# Substitutions in a minibinder against a Roadblock/LAMTOR2 domain-containing protein

Target, a Roadblock/LAMTOR2 domain-containing protein: MDVSKTEGMVNRLREMQTASPEIEASAVVSVDGLIIASALPAEVEEDRVSAMSAAMLSLGDRIAMELGRGGLEQVYIRGDHGYVILSSIGEEAVLTALAREGAKLGLVFLEMRRAAKDLERILG

Starting binder: SEEEKKETKKVILEAYDYMAEKHLVIAPIRKKFGKKNKEIGKLINEAKKLIREFRKAAKRGASLEKLKEIYKKLKETMEKLEEEAKKAQ

Co-folded model of the target and the binder:
């Protein structure tokens, strides 16, 4: 991954968070568990986020396939204090976003879908 | 054949479950040893490469034989990685 593509993806993550301030943090994670681009707070351990995202993608793919739902497109996790949302970026990566409690999920999902398409083009 | 398709699906599901578990094993090993221990670093890189290879092969409809081959290599690589990590502690 060249520096220009990484910068482009980081910029797109920041644009997503500006357009939807309910999204507090985000990252692009490869399916093999590596951070490709990050807009995570400094106190968040990036390697742990990437490992958890890749693990969830693998399990989600299993669940979707086993239950006849096709390929995994999205995982939605609702916690007591907010949301974690994973959206596939093509076949090679996943967009992970942290959304605050009370987020309007319809708008968050829409913006993440748009961002995922743009990120897929950058990954090329 | 229908038997081959059923067995292929079983291998893919098993591999996805295995990979979900192993992503959580690789991360702490990589953090502790990945750049300090050349052998562990090599094994981590190989494991990640095999995960990518398996996922691509599965989504593109590769043969049962090919999927089993990749999965076997991944299991062998993970076994070696975990063994090396134990030695390094």
């Amino acid at each position: 991954m060249d520096v220009s593509k990484t910068e482009g993806m980081v910029n797109r993550l920041r644009e997503m968070q500006t357009a939807s301030p309910e999204i507090e943090a985000s990252a692009v994670v490869s399916v093999d568990g590596l951070i490709i681009a990050s807009a995570l707070p400094a106190e968040v351990e990036e390697d742990r986020v990437s490992a958890m995202s890749a693990a969830m993608l693998s399990l989600g793919d299993r669940i979707a396939m086993e239950l006849g739902r096709g390929g995994l497109e999205q995982v939605y996790i609702r916690g007591d204090h907010g949301y974690v949302i994973l959206s596939s970026i093509g076949e090679e990566a996943v967009l992970t976003a942290l959304a605050r409690e009370g987020a309007k999920l319809g708008l968050v999902f829409l913006e993440m879908r748009r961002a995922a398409k743009d990120l897929e083009r950058i990954l090329g | 054949s229908e038997e081959e398709k059923k067995e292929t699906k079983k291998v893919i599901l098993e591999a996805y479950d295995y990979m979900a578990e192993k992503h959580l094993v690789i991360a702490p090993i990589r953090k502790k040893f990945g750049k300090k221990n050349k052998e562990i670093g090599k094994l981590i890189n190989e494991a990640k490469k095999l995960i990518r290879e398996f996922r691509k092969a599965a989504k593109r409809g590769a043969s049962l034989e090919k999927l089993k081959e990749i999965y076997k290599k991944l299991k062998e690589t993970m076994e070696k990685l975990e063994e090396e990590a134990k030695k390094a502690q």

Every structure and outcome here is a computed prediction, and none comes from measurement.

## Around target D32, D61 and M65

Design 1 makes H23->W/R52->K in the starting binder, our initial working design, and the predicted effect is reduced binding. H23, on the binder's first helix, rests against target D32, A54 and A55, while R52, on the second helix, forms a salt bridge with D32. The variant has no reliable pose. Tryptophan may be too bulky, or lysine a poorer partner for D32, but the two effects cannot be separated.

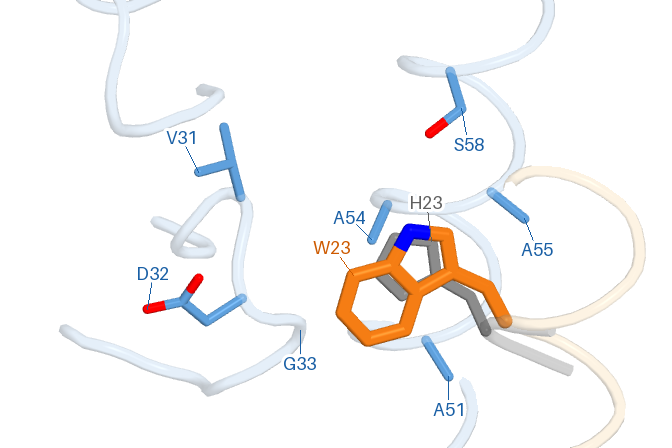
H23->W near target D32, A54 and A55, with the old side chain gray, the new one orange and target residues blue. The close-ups each come from a single predicted structure, whose polar contacts are dashed; only those that persist from model to model count as bonds in the text.

In design 2, I12->M is predicted to reduce binding. I12, on the first helix, packs against target M65, and the methionine variant cannot be placed with confidence. Both residues are hydrophobic, so the stiffer, branched shape of isoleucine may be what matters.

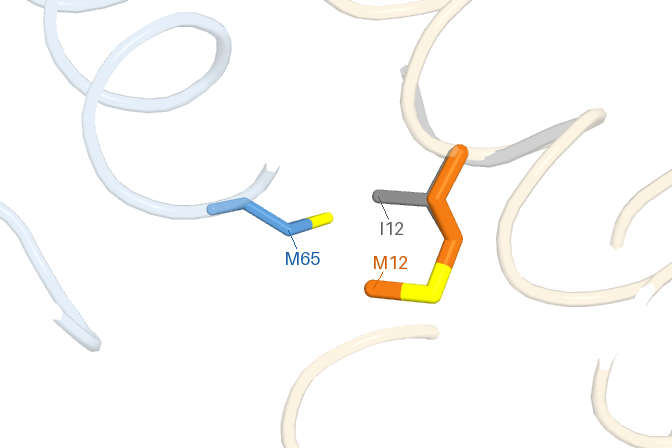
I12->M beside target M65.

With K56->S/K59->Q, design 3 is expected to bind less avidly. On the second helix, K56 only grazes target E92, whereas K59 pairs with target D61 and lies against E91. The new pose is uncertain, plausibly because two positive charges have left an acidic neighborhood.

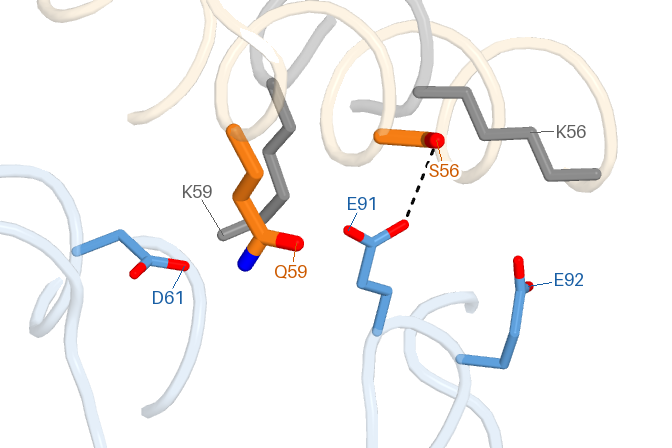
K56->S/K59->Q with target D61, E91 and E92.

Following L24->R/R52->F in design 4, the target is expected to be bound worse than by the working design. L24, on the first helix, covers target M52 and A55. Arginine brings charge to that nonpolar patch, and phenylalanine cannot keep the salt bridge to target D32. Either could explain why no dependable pose emerges.

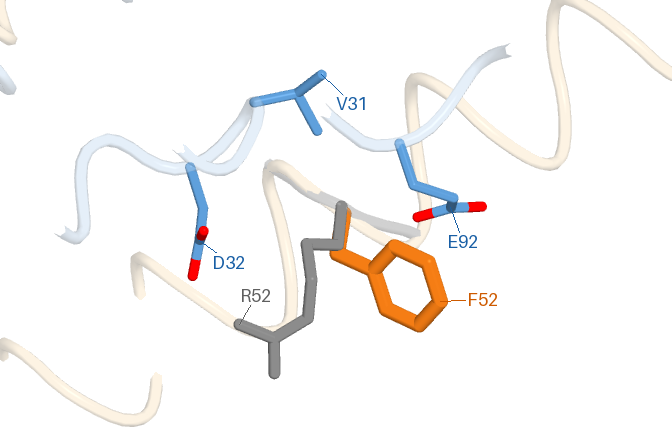
R52->F near target V31, D32 and E92, with the variant laid onto the working design's pose.

Design 5 carries R52->N alone, which makes predicted binding weaker. Asparagine is short and neutral, and the model no longer settles on a pose. The result suggests that arginine's ion pair with target D32 is important in its own right.

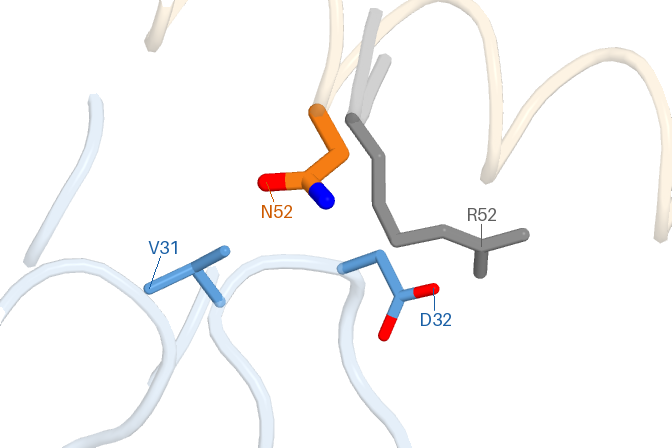
R52->N beside target V31 and D32.

Design 6, bearing R55->K, is computed to engage the target less tightly. R55, on the second helix, lies across target V31 and L57 and forms a salt bridge with D61. Lysine keeps the charge, yet the pose becomes unreliable, so arginine's reach and flat guanidinium group probably count too.

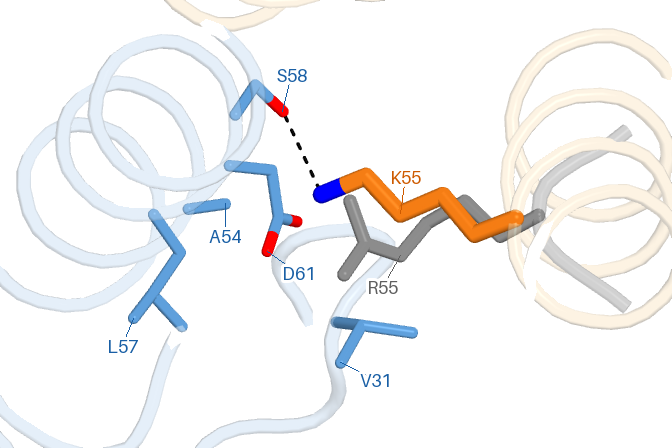
R55->K among target V31, L57 and D61.

## Along the binder's first helix

What A20->V does in design 7 is lower the predicted affinity. A20 nestles against target A55, S58 and L59, and the valine variant finds no convincing placement. Its extra methyl groups may crowd a spot where the two helices come close.

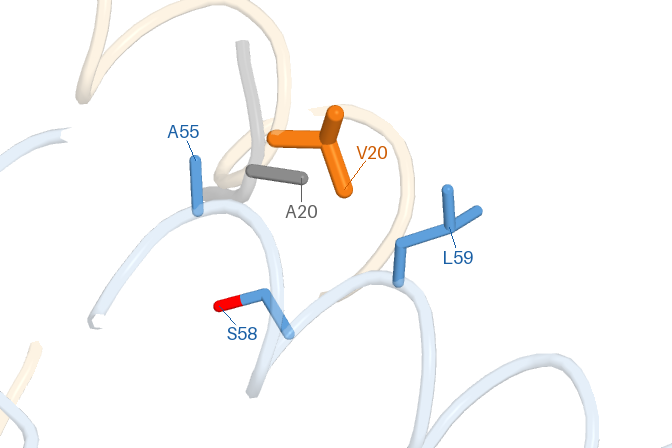
A20->V facing target A55, S58 and L59.

In design 8, R30->K leaves predicted binding about the same. The salt bridge from R30 to target D47 fades to a glancing touch, and binder K48 loses its hydrogen bond to the target D32 backbone and its packing on L34. These contacts appear dispensable, but with no gain, the working design keeps R30.

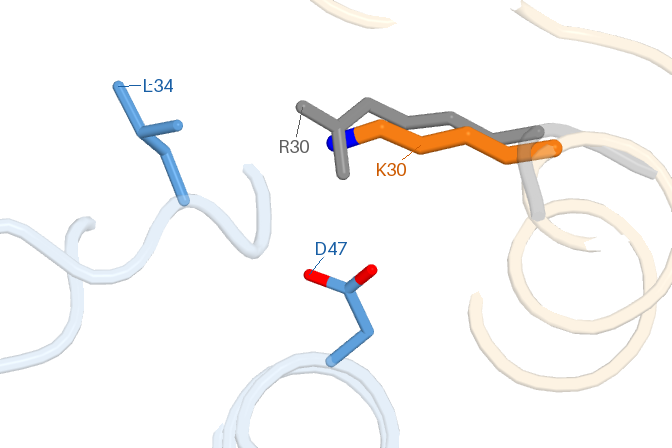
R30->K near target L34 and D47.

With K9->F/K59->E, design 9 is predicted to hold the target more weakly. K9 packs on target M65, and K59 pairs with target D61. The variant's position is unresolved. Glutamate could repel D61 and nearby E91, although phenylalanine may share the blame.

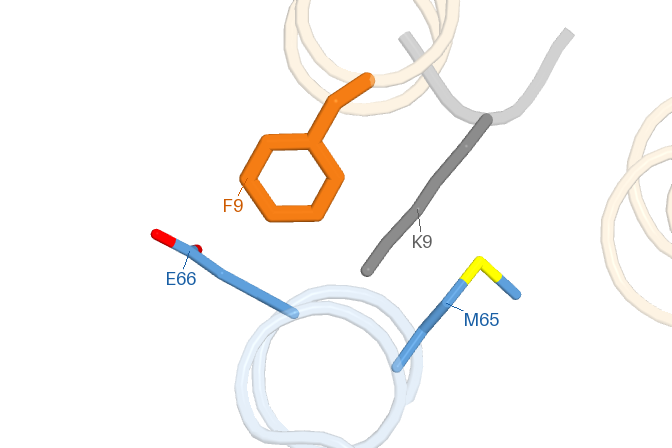
K9->F beside target M65 and E66.

After K9->E in design 10, the target should be bound about as well as before, according to the prediction. Glutamate packs on target M65 just as lysine does, suggesting that this contact depends little on charge. K9 is retained.

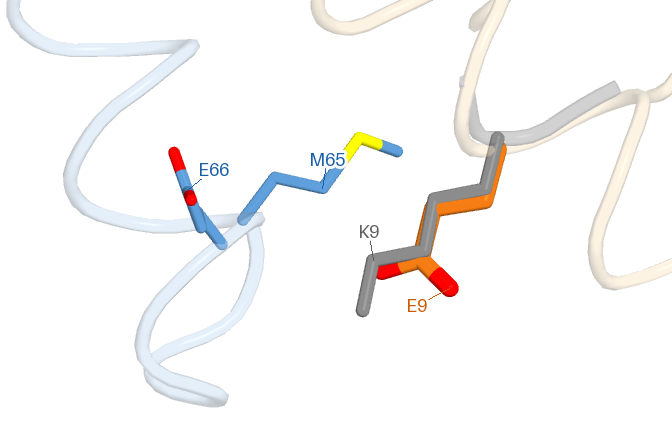
K9->E beside target M65 and E66.

## The patch around target A55

H23->L, in design 11, weakens computed binding. Histidine's contacts with target D32, A54 and A55 give way to an uncertain pose. Together with the earlier tryptophan variant, this hints that a compact, polar ring suits a site shared by an aspartate and two alanines.

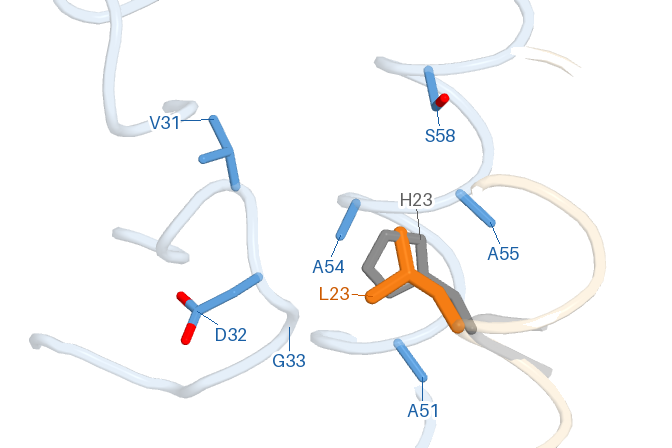
H23->L near target D32, A54 and A55.

Design 12, bearing L24->V, is modelled as gripping the target less tightly. Valine is shorter than leucine and may fall short of target M52 and A55, though there is no trustworthy pose to confirm this.

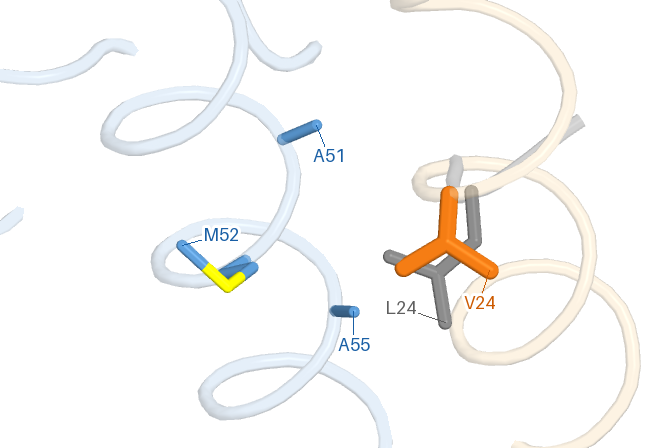
L24->V facing target A51, M52 and A55.

The predicted effect of L24->I, in design 13, is also a loss of binding, again without a well-defined pose. Isoleucine matches leucine in size, so length is unlikely to be the whole story. Like valine, it branches next to the backbone, which may suit the helix or the fit on target M52 and A55 less well.

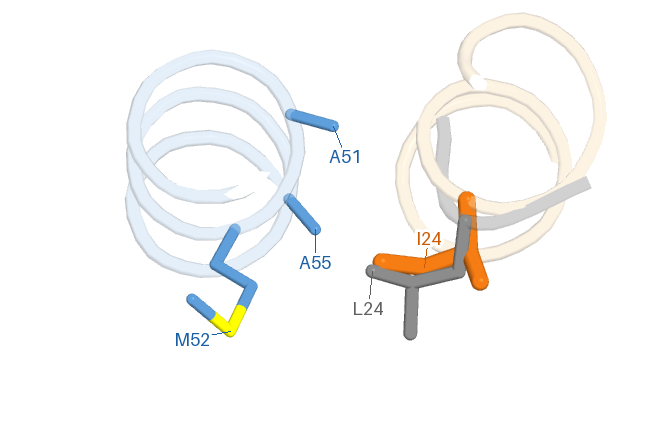
L24->I facing target A51, M52 and A55.

## Around target D61 and R62

In design 14, Y16->L/R55->Q lowers predicted binding. Y16, on the first helix, lays its ring against target D61 and R62, and R55 pairs with that same D61. The variant gives up both the ring and the charge and cannot be reliably positioned. Since even lysine fares worse at 55, glutamine could account for the loss by itself.

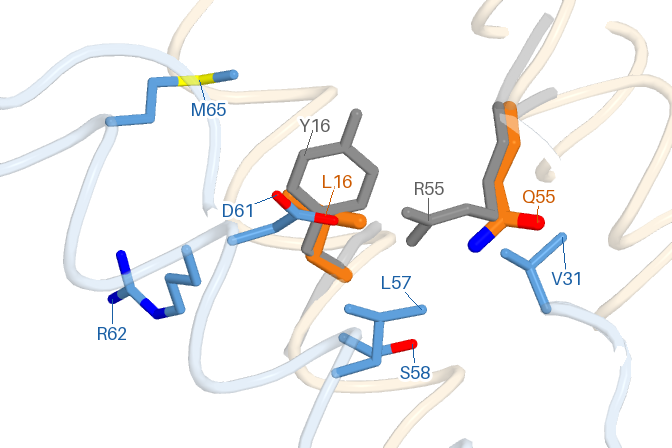
Y16->L/R55->Q near target V31, L57, D61 and R62.

With Y16->W/K56->R, design 15 is predicted to bind more avidly. W16 keeps the packing on target D61 and R62 with a broader ring, and R56 turns lysine's marginal contact with target E92 into a salt bridge. Elsewhere, binder R60 gains a salt bridge to target E91 as K59 stops packing on it, and binder I51 meets target D32. Neither substitution is tested alone, so the credit belongs to the pair, and both enter the working design.

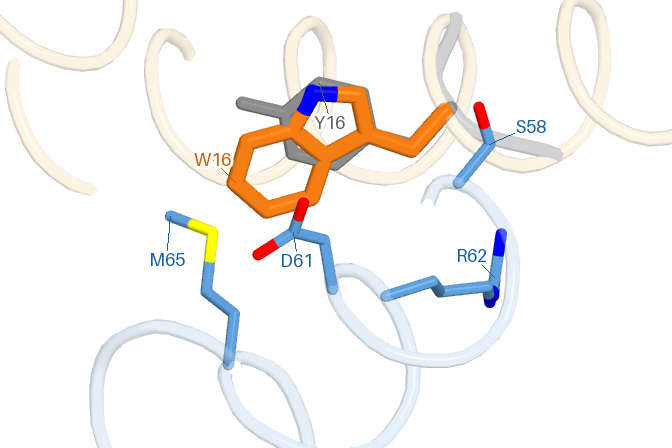
Y16->W with target S58, D61, R62 and M65.

Following D17->S in design 16, the target is predicted to be bound better than by design 15. On the first helix, D17 packs against target R62 without forming a salt bridge, whereas serine makes a hydrogen bond to it. A well-placed hydroxyl seems to be worth more here than an opposite charge, even though binder I51 loses its contact with target D32. S17 is carried forward.

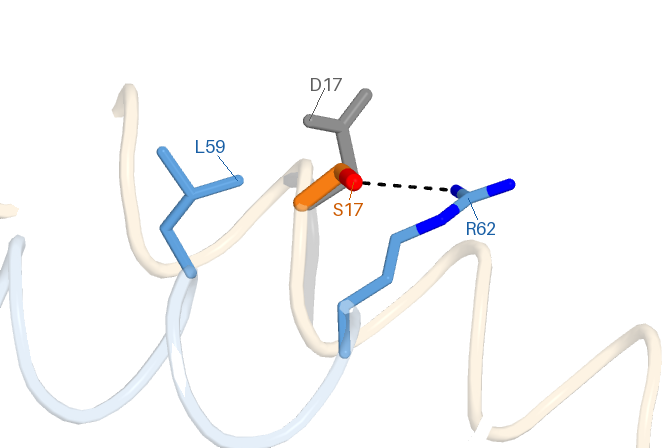
D17->S beside target L59 and R62.

## The flanks at target M65 and D32

K9->P, in design 17, makes predicted binding far weaker. Lysine's packing on target M65 dwindles to almost nothing. Given that glutamate is tolerated here, the likely cause is proline's ring, which lacks the backbone hydrogen-bond donor a helix needs and offers little reach.

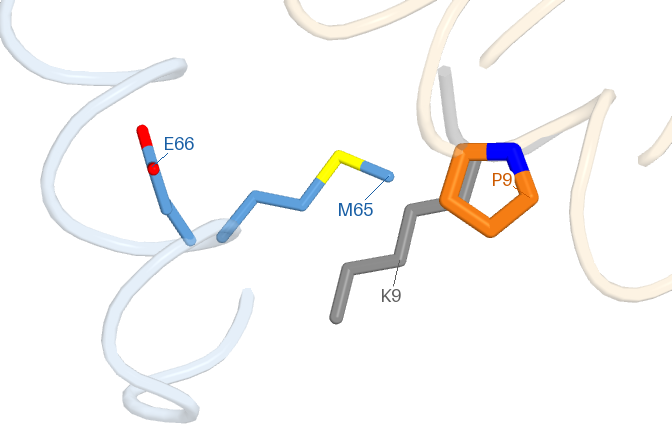
K9->P beside target M65 and E66.

Design 18, bearing K48->R, is expected to engage the target more tightly than design 16. On the second helix, K48 donates a hydrogen bond to the backbone of target D32. Arginine exchanges this for a salt bridge with the D32 side chain while still packing on D32 and L34. That ion pair plausibly explains the gain, and R48 is kept.

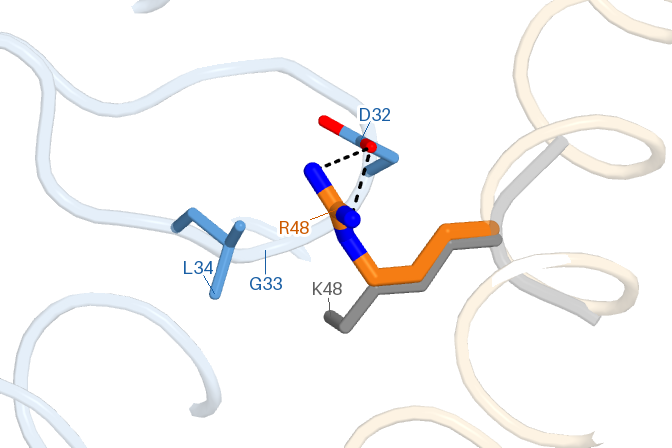
K48->R with target D32, G33 and L34.

## What this target wants from a binder

The best design is design 18, which combines Y16->W/D17->S/K48->R/K56->R. It has a confidently modelled interface and is predicted to bind far better than the starting binder.

Final binder: SEEEKKETKKVILEAWSYMAEKHLVIAPIRKKFGKKNKEIGKLINEARKLIREFRRAAKRGASLEKLKEIYKKLKETMEKLEEEAKKAQ

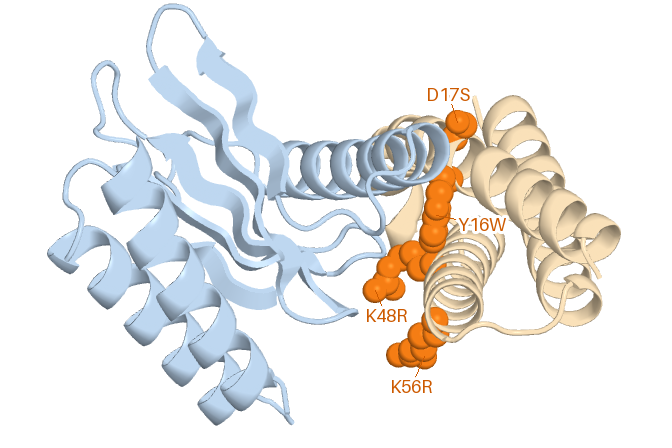
The final complex, with the target pale blue, the binder pale orange and side chains that differ from the start shown as orange spheres.

On the binder's first helix, the predictions favor a close fit to the target's helical face. That means branched I12 on target M65, small A20 against A55, S58 and L59, a histidine ring at 23, and leucine at 24 over M52 and A55. Target R62 is met by an aromatic ring at binder position 16, a hydroxyl at 17 and the untested L13.

On the second helix, they favor positive charge, especially arginine, opposite the target's acidic residues. Binder R48 and R52 pair with target D32, R55 and K59 with D61, R56 with E92, and R60 with E91. The evidence is most direct at 48, 52 and 55, since 56 and 59 change only alongside other positions and 60 is never varied.

There is some freedom at binder position 9, which accepts glutamate, and at 30, which accepts lysine. The predictions argue against proline at 9, removing positive charge from the second helix, and enlarging A20. They also warn against seemingly conservative swaps at positions 12, 24 and 55, where shape appears to matter as well as chemical class.